The target was a GGDEF domain-containing protein from Acinetobacter baumannii. Its binding site lay on a group of β-strands and the helix and loops beside them. The binder was a nanobody, numbered here sequentially along its chain, as is the target.

Target sequence: MICAAQDARTLGAVLYVDIDNFKTVNDARGHAVGDQLLRIAAGRLVAVVGAQGSVARLGGDEFVILLDDLGLDACGATARALAVAERIRATLADKMLIEDQRYYATTSIGVALTARLPSVESVHD

Starting nanobody: QVQLQESGGGLVQAGGSLRLSCAASGSISSVLIMGWYRQAPGKQRELVAHSTITGRTKYADSVKGRFTISRDNAKNTVYLQMNSLKPEDTAVYYCNAGADWVNRPPLYYWGQGTQVTVSS

Predicted structure:
């Protein structure tokens, strides 16, 4: 793939994170366990992206992550976005303790580069 | 502050079609999620469909195959094409924009709603 320089603005990315088999957890162990799994997942996502990223619930077992400031060219930005996606996959694969039992999840992650990120901040007077 | 303006509701016979639109205006930057919820009398508000800024969509099972959401990011406008309407689709339809942020305050904007009535 040929990487071309972009304009002077940095690239960002949108990551779509799905927790595989989440319905199975809800069906087998109930909604309370599923909700705790999602809360743990959300906390780990925030820890991975820190202040440099924004995490949103998309509904059900899906999250969206916005990353900004990924550099000026598409190849570099793609590599950095994929590195974050791999860190997310790894941290979500670690065991989760819910009601004194161990759970393991896998995730499916989609990555899209963008030159324009949506606003994450509310307007305050 | 974002304002949402719905249009396109009305009365239609079963089997008919309507197209809803919703434009976001005000102190605006691009919006991550835009979509539609509906509320029938005596029922809780439910998701109908939403679309993210990159075009990923999600539909309620009850409307899959009949409703199509589309989005014009340049205009911050979302559309809902509703085909093969049934009396069970009768509800107030609300436009919704924003995101349920985890590491930011959650922020959703709602429109005033537009009535859709499907007669048998």
């Amino acid at each position: 793939m040929i990487c071309a320089a972009q304009d002077a603005r940095t690239l960002g990315a949108v990551l779509y994170v799905d927790i595989d088999n989440f319905k199975t957890v809800n069906d087998a162990r109930g909604h309370a366990v599923g909700d705790q799994l999602l809360r743990i997942a959300a906390g780990r996502l925030v820890a991975v992206v820190g202040a440099q990223g924004s995490v949103a619930r998309l509904g059900g077992d899906e999250f969206v992550i916005l990353l900004d400031d990924l550099g000026l060219d598409a190849c570099g930005a793609t590599a950095r976005a994929l590195a974050v996606a791999e860190r997310i996959r790894a941290t979500l694969a670690d065991k989760m303790l819910i009601e004194d039992q161990r759970y393991y999840a896998t995730t499916s992650i989609g990555v899209a580069l963008t030159a324009r990120l949506p606003s994450v901040e509310s307007v305050h007077d | 502050q974002v304002q949402l303006q719905e249009s396109g509701g009305g009365l239609v016979q079963a089997g008919g079609s309507l197209r809803l639109s919703c434009a976001a205006s005000g102190s605006i930057s691009s919006v991550l999620i835009m979509g539609w919820y509906r509320q029938a009398p005596g029922k809780q508000r439910e998701l109908v469909a939403h679309s993210t800024i990159t075009g990923r969509t999600k539909y309620a099972d009850s409307v899959k195959g009949r409703f199509t959401i589309s989005r014009d990011n340049a205009k911050n406008t979302v559309y809902l094409q509703m085909n093969s309407l049934k009396p069970e689709d009768t509800a107030v339809y609300y436009c919704n924009a924003g995101a349920d942020w985890v590491n930011r305050p959650p922020l959703y904007y709602w429109g005033q709603g537009t009535q859709v009535t499907v007669s048998s």

Nothing was measured in a laboratory: every structure and every outcome was computed. At the start, the binder's CDR3 ran along target residues Gly53 to Arg57, while its CDR2 lay against Tyr16 and Leu58. Each mutant was made from, and compared with, the best design so far, called the incumbent.

## Mutant 1: Thr54Ser

The predicted effect of Thr54Ser on affinity was beneficial. In CDR2, threonine had touched the target's Val14 and hydrogen-bonded to Tyr16. The binder shifted, and serine rested against Tyr16 while bonding to Glu62. Binder Arg56 gained a salt bridge to target Asp61, although binder His50 lost Leu58 and Thr52 lost Tyr16. The gain probably reflected this resettling toward the acidic residues. The mutant became the incumbent.

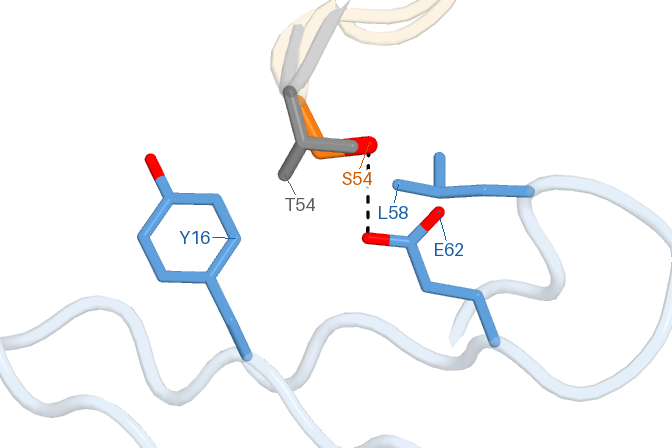
Thr54Ser near target Tyr16, Leu58 and Glu62, with the old binder laid onto the new pose, the old side chain gray, the new one orange and target residues blue. Dashes in these pictures mark polar contacts in a single prediction; the discussion ignores those that don't recur across predictions.

## Mutant 2: Leu32Asn + Ile53Leu + Tyr109Thr

Where Leu32Asn + Ile53Leu + Tyr109Thr was made, predicted affinity dropped steeply. No reliable binding arrangement emerged. Leu32 in CDR1 had lain against the target's Val64, whereas Ile53 only grazed the target and Tyr109 made no lasting contact. A polar amide on a hydrophobic surface was a plausible cause, but it was not tested alone.

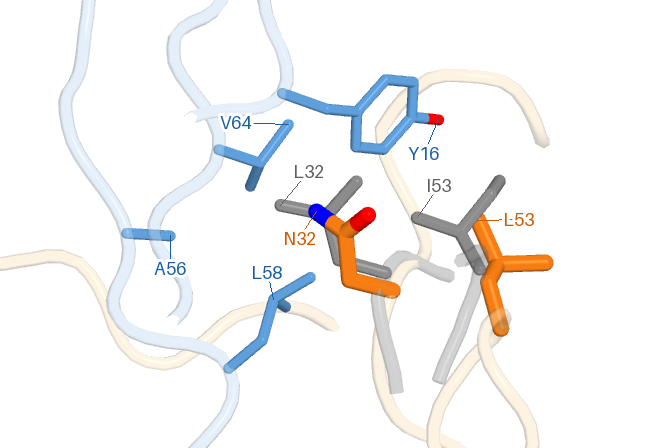
Leu32Asn and Ile53Leu near target Tyr16, Ala56, Leu58 and Val64.

## Mutant 3: Asp100Pro + Val102Leu

When Asp100Pro + Val102Leu was put into CDR3, modelled affinity fell sharply. The complex could not be placed with confidence. Asp100 and Val102 had formed backbone hydrogen bonds with the target's Arg57 and Val55, respectively. Proline has no amide hydrogen and restricts the backbone, so it may have disturbed this pairing, though the larger leucine could also have contributed.

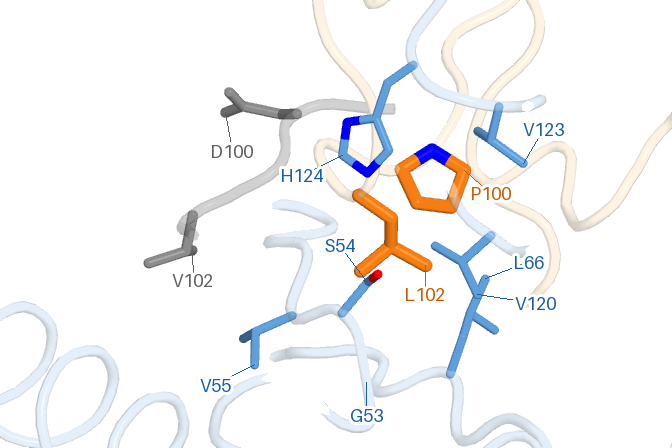
Asp100Pro and Val102Leu laid onto the earlier pose, with target residues including Gly53, Ser54, Val55 and Leu66.

## Mutant 4: Ile53Ser + Arg56Tyr + Leu107Phe

With Ile53Ser + Arg56Tyr + Leu107Phe introduced, predicted affinity fell a long way. Arg56 had formed salt bridges with the target's Asp18, Asp61 and Glu62. In a shifted complex, the uncharged tyrosine lay on Ala112 instead, and binder Ser54 lost Tyr16 and Glu62. Neither Ser53 nor Phe107 engaged the target steadily, leaving the lost charge as the likeliest explanation.

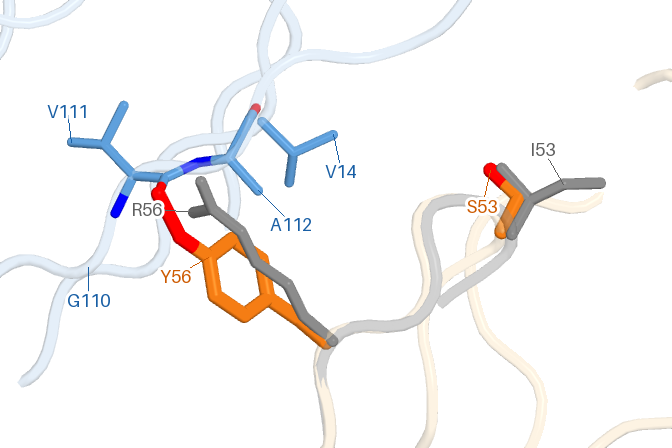
Arg56Tyr and Ile53Ser near target Val14, Gly110, Val111 and Ala112, with the old binder laid onto the new pose.

## Mutant 5: Ser54Thr + Asp100Glu

The Ser54Thr + Asp100Glu mutant was expected to bind about as well as the incumbent. Threonine kept serine's contacts with the target's Tyr16 and Glu62 and added Leu58. Glutamate preserved the backbone bond to Arg57. The binder moved and its Arg56 lost target Asp18, so small gains and losses may have cancelled. The incumbent was retained.

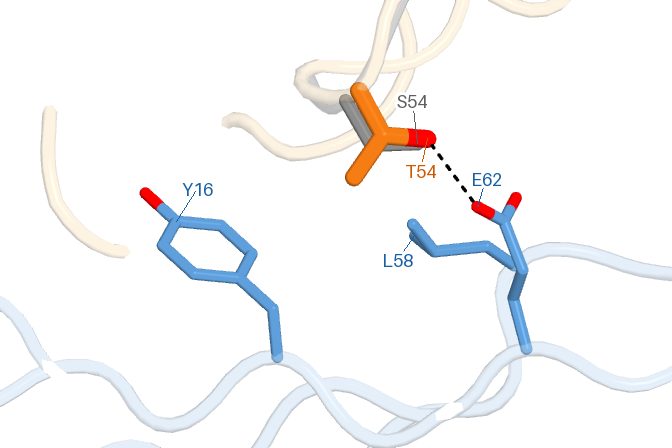
Ser54Thr beside target Tyr16, Leu58 and Glu62.

## Mutant 6: Arg56Asp

Owing to Arg56Asp, the modelled complex weakened severely. No dependable pose was found. This single replacement put a carboxylate where a positive side chain had met the target's Asp18, Asp61 and Glu62, presumably turning attraction into repulsion.

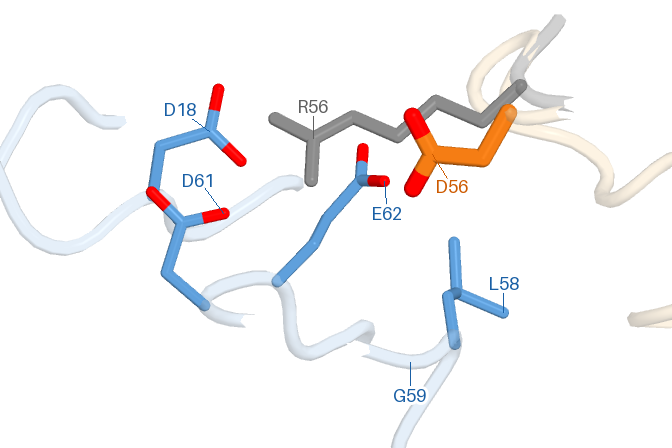
Arg56Asp laid onto the earlier pose, near target Asp18, Asp61 and Glu62.

## Mutant 7: Ser29Phe + Asp100Pro + Val102Leu

The predicted effect of Ser29Phe + Asp100Pro + Val102Leu on affinity was favorable. Ser29 in CDR1 had scarcely reached the target's Leu66, but phenylalanine spread over Val14, Leu66 and Thr114. Pro100 gave up the backbone bond to Arg57 and nestled against Ala56 and Leu58. Leu102 kept its backbone bond and packing with Val55, exchanging Val46 and Ala56 for Arg57 and Phe63.

Mutant 3 had carried the same CDR3 pair on the same incumbent, so Phe29 made the difference between them, probably by providing a hydrophobic anchor. All three replacements were carried forward.

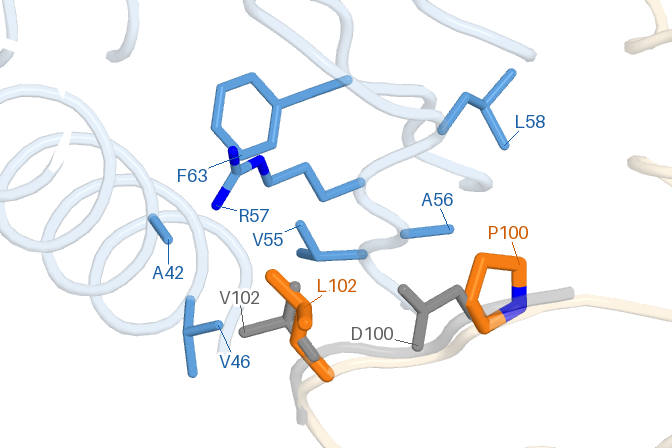
Asp100Pro and Val102Leu among target residues including Val55, Ala56, Arg57, Leu58 and Phe63.

## Mutant 8: Arg56His + Trp101Phe + Arg104His

Where Arg56His + Trp101Phe + Arg104His was made, computed affinity declined. His56, shorter and largely uncharged, hydrogen-bonded to the target's Glu62 but formed none of arginine's salt bridges. Phe101 kept tryptophan's contacts with target Ser54, Ala56 and Leu66 but lost Val55. His104 still bonded to target Ser54. The loss could have come from weaker charge pairing, the smaller ring, or both.

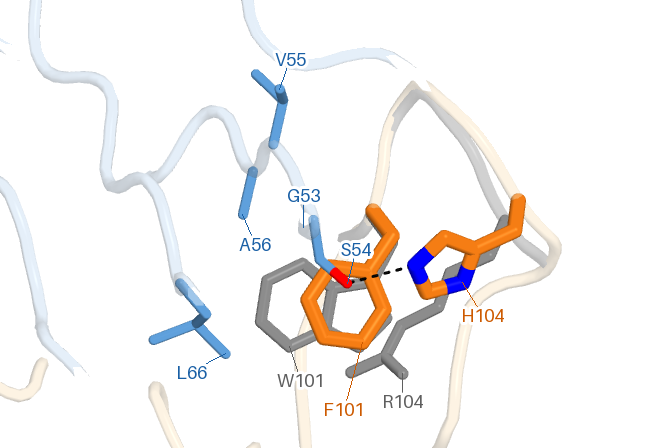
Trp101Phe and Arg104His beside target Gly53, Ser54, Val55, Ala56 and Leu66.

## Mutant 9: Ser54Thr + Tyr108Asp

When Ser54Thr + Tyr108Asp was put into the binder, predicted affinity rose. Threonine kept the hydrogen bond to the target's Glu62 and added packing against Tyr16, which serine no longer made in this incumbent. Position 108 had no persistent contact before or after, and binder Pro100 and Leu102 lost Leu58 and Arg57, respectively. The contacts explained the gain only partly, and neither replacement could be credited alone, especially as threonine had brought no advantage in earlier settings. Both entered the incumbent.

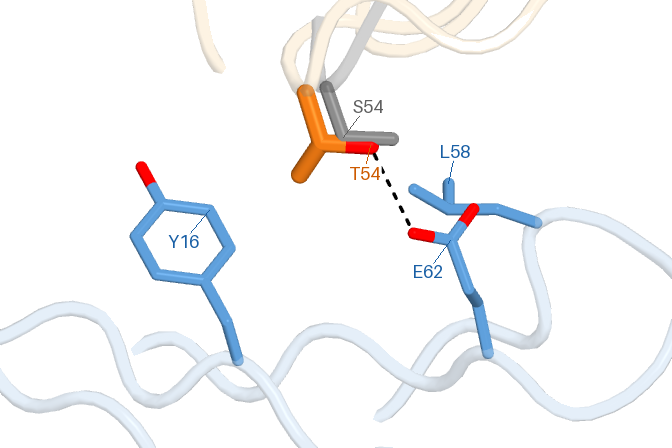
Ser54Thr with target Tyr16, Leu58 and Glu62.

## Mutant 10: Pro100Glu + Leu102Val

With Pro100Glu + Leu102Val introduced, modelled affinity fell steeply. Glu100 traded packing on the target's Ala56 for the backbone bond to Arg57. Val102 held on to Val55 and added Ala42 and Val46, while binder Ile33 lost Leu58. These contacts did not account for so large a drop. Proline and leucine may have shaped the loop better once Phe29 was present.

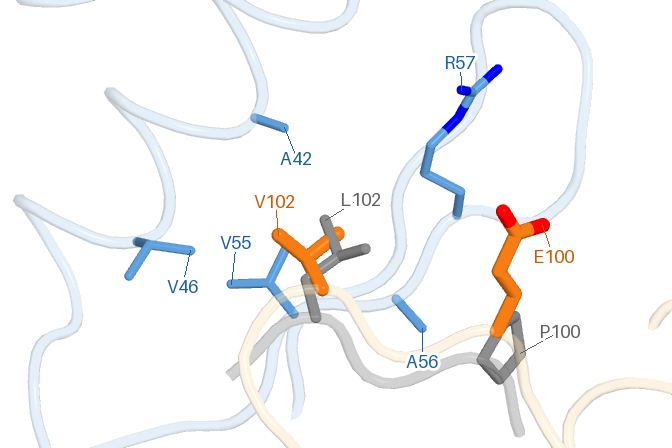
Pro100Glu and Leu102Val beside target Ala42, Val46, Val55, Ala56 and Arg57.

## Mutant 11: Thr54Val + Pro100Glu + Asn103Lys

The Thr54Val + Pro100Glu + Asn103Lys mutant was expected to bind far less tightly than the incumbent. The binder's Asn103 had hydrogen-bonded to the backbone of target Gly50, Gly53 and Val55, but lysine only touched Val46. A compact amide can both donate and accept such bonds, which a long amine cannot. Val54, lacking a hydroxyl, lost the bond to Glu62, and Glu100 again exchanged Ala56 for Arg57. The blame could not be apportioned.

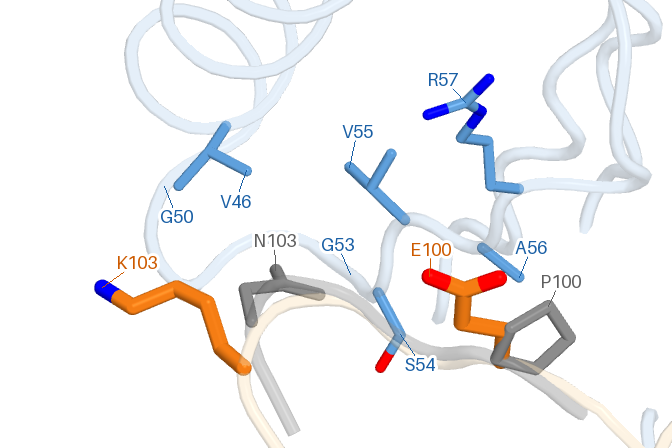
Asn103Lys and Pro100Glu with target residues including Val46, Gly50, Gly53, Val55 and Arg57.

## Mutant 12: Thr54Val + Arg56Val

Owing to Thr54Val + Arg56Val, the predicted complex weakened. Val54 still lay on the target's Tyr16 but could not bond to Glu62. Val56 only brushed Glu62, and the salt bridges to it and Asp61 disappeared. The acidic patch had thus lost its polar partners in CDR2, the probable source of the decline.

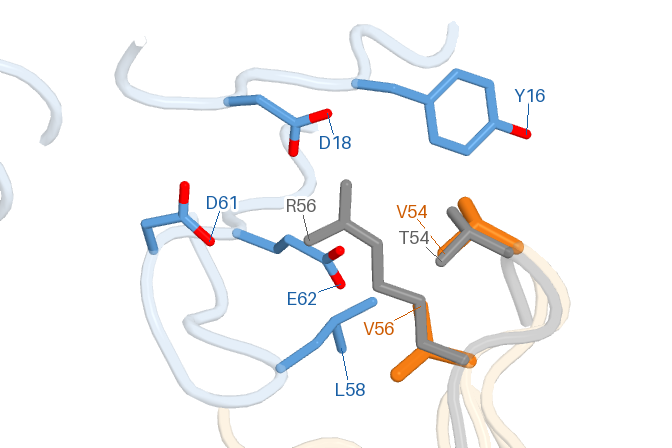
Thr54Val and Arg56Val near target Tyr16, Asp18, Leu58, Asp61 and Glu62.

## Mutant 13: Leu102Phe

The predicted effect of Leu102Phe on affinity was strongly detrimental. Phenylalanine kept leucine's hold on the target's Val55 and also reached Ala42, Val46, Ala56, Arg57 and Phe63. However, binder Phe29 came away from Val14 and Leu66. The bulky ring apparently won its local contacts at the expense of the CDR1 anchor.

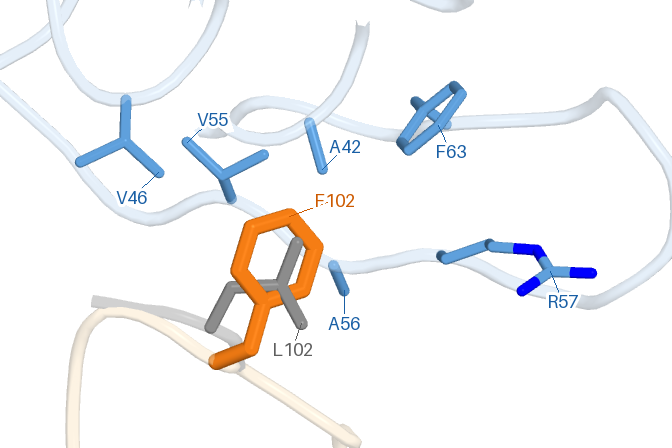
Leu102Phe among target Ala42, Val46, Val55, Ala56, Arg57 and Phe63.

## Mutant 14: Arg104Gly

Where Arg104Gly was made, predicted affinity slipped. Arg104 in CDR3 had hydrogen-bonded to the backbone of target Ala51 and Gly53, and had both bonded to and leaned on target Ser54. Glycine made no lasting contact. Losing these bonds probably explained the result, perhaps along with greater loop flexibility.

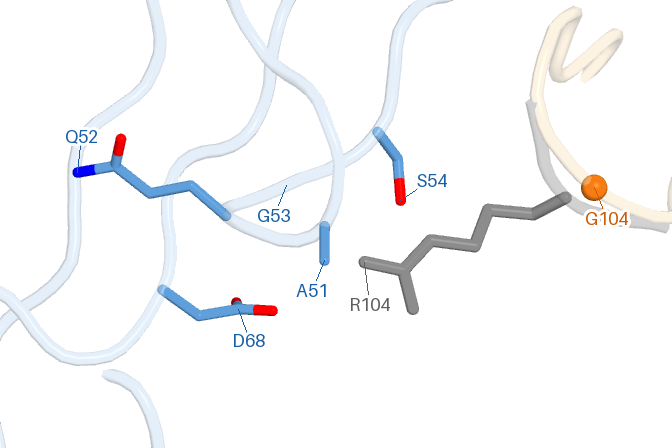
Arg104Gly near target Ala51, Gln52, Gly53, Ser54 and Asp68.

## Mutant 15: Thr54Val + Trp101Leu + Arg104Thr

When Thr54Val + Trp101Leu + Arg104Thr was put into the binder, computed affinity fell heavily. Tryptophan had covered the target's Ser54, Val55, Ala56 and Leu66, whereas leucine reached only Ser54. Thr104 lost arginine's hydrogen bonds, and Val54 gained Leu58 but lost Glu62. Reduced packing and lost polar bonds probably acted together.

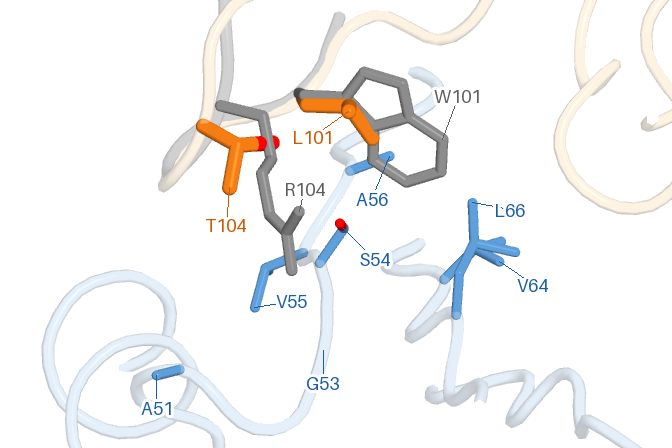
Trp101Leu and Arg104Thr with target residues including Ala51, Gly53, Ser54, Ala56 and Leu66.

## Mutant 16: Phe29Tyr + Leu32Phe + Thr52Phe

With Phe29Tyr + Leu32Phe + Thr52Phe introduced, predicted affinity fell sharply. The binder shifted, and Tyr29 lost phenylalanine's seat on the target's Val14, Leu66 and Thr114. Phe32 added Leu66 to its contacts with Leu58 and Val64, and Phe52 remained on Leu58. Binder Thr54 and Arg56 lost their bonds to Glu62 and Asp61, respectively. Tyrosine's hydroxyl may have fitted poorly, or the other rings may have crowded it out.

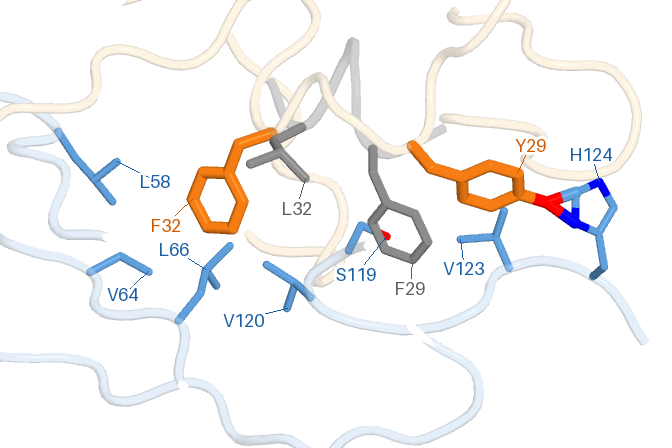
Phe29Tyr and Leu32Phe with target residues including Leu58, Val64 and Leu66, the old binder laid onto the new pose.

## Mutant 17: Asn103Ser + Arg104Lys

The Asn103Ser + Arg104Lys mutant was expected to bind much less tightly than the incumbent. In a shifted pose, Ser103 only skimmed the target's Val46, Ser54 and Val55, and Lys104 kept just the bond to target Ser54. The hydrogen bonds both positions had made to the target's backbone were gone. Preserving polarity and charge was apparently insufficient without the shapes of the amide and guanidinium groups.

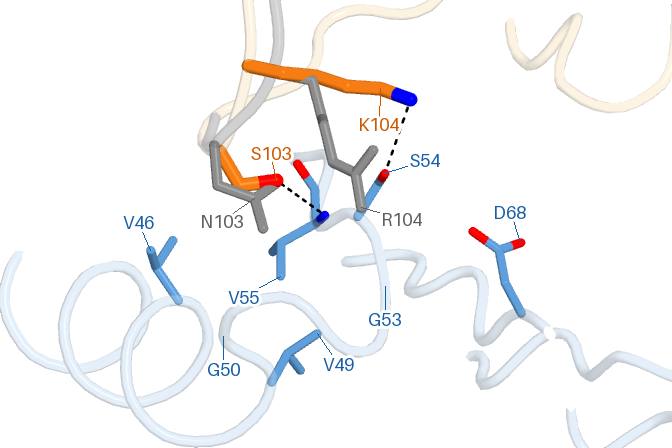
Asn103Ser and Arg104Lys with target residues including Val46, Gly50, Gly53, Ser54 and Val55.

## What the predictions favored

The best design was mutant 9, which carried Ser29Phe + Asp100Pro + Val102Leu + Tyr108Asp relative to the start, with position 54 back at threonine. Its interface was modelled confidently, and it was predicted to bind far better than the starting nanobody.

Final nanobody: QVQLQESGGGLVQAGGSLRLSCAASGSIFSVLIMGWYRQAPGKQRELVAHSTITGRTKYADSVKGRFTISRDNAKNTVYLQMNSLKPEDTAVYYCNAGAPWLNRPPLDYWGQGTQVTVSS

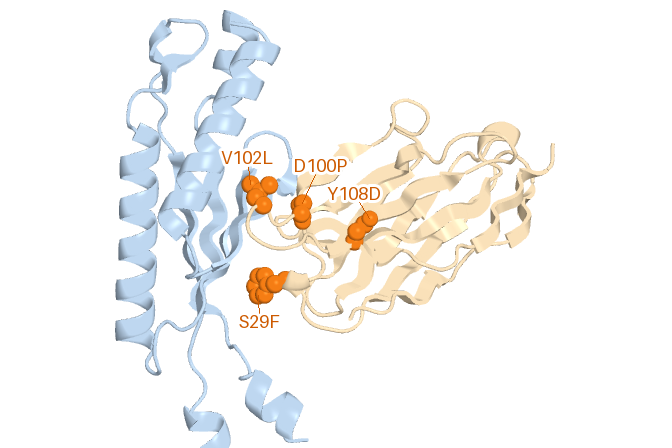
The whole final complex, with the target pale blue, the binder pale orange and side chains that differ from the start as orange spheres.

The predictions favored hydrophobic cover of the target's strands, with binder Phe29 on Val14, Leu66 and Thr114, Leu32 on Leu58 and Val64, and the broad ring of Trp101 across Ala56 and Leu66. Once Phe29 was present, they preferred Pro100 together with a medium-sized aliphatic residue, Leu102, whose backbone bonded to target Val55.

On either side they favored specific polar groups. The target's Asp61 and Glu62 were best met by binder Arg56, with a small hydroxyl-bearing residue at binder position 54. The backbone from target Gly50 to Val55 was best met by binder Asn103 and Arg104.

Much of this evidence came from combined replacements. The clearest things to avoid, each tested alone, were a negative charge at binder position 56, an aromatic ring at 102 and removal of the side chain at 104.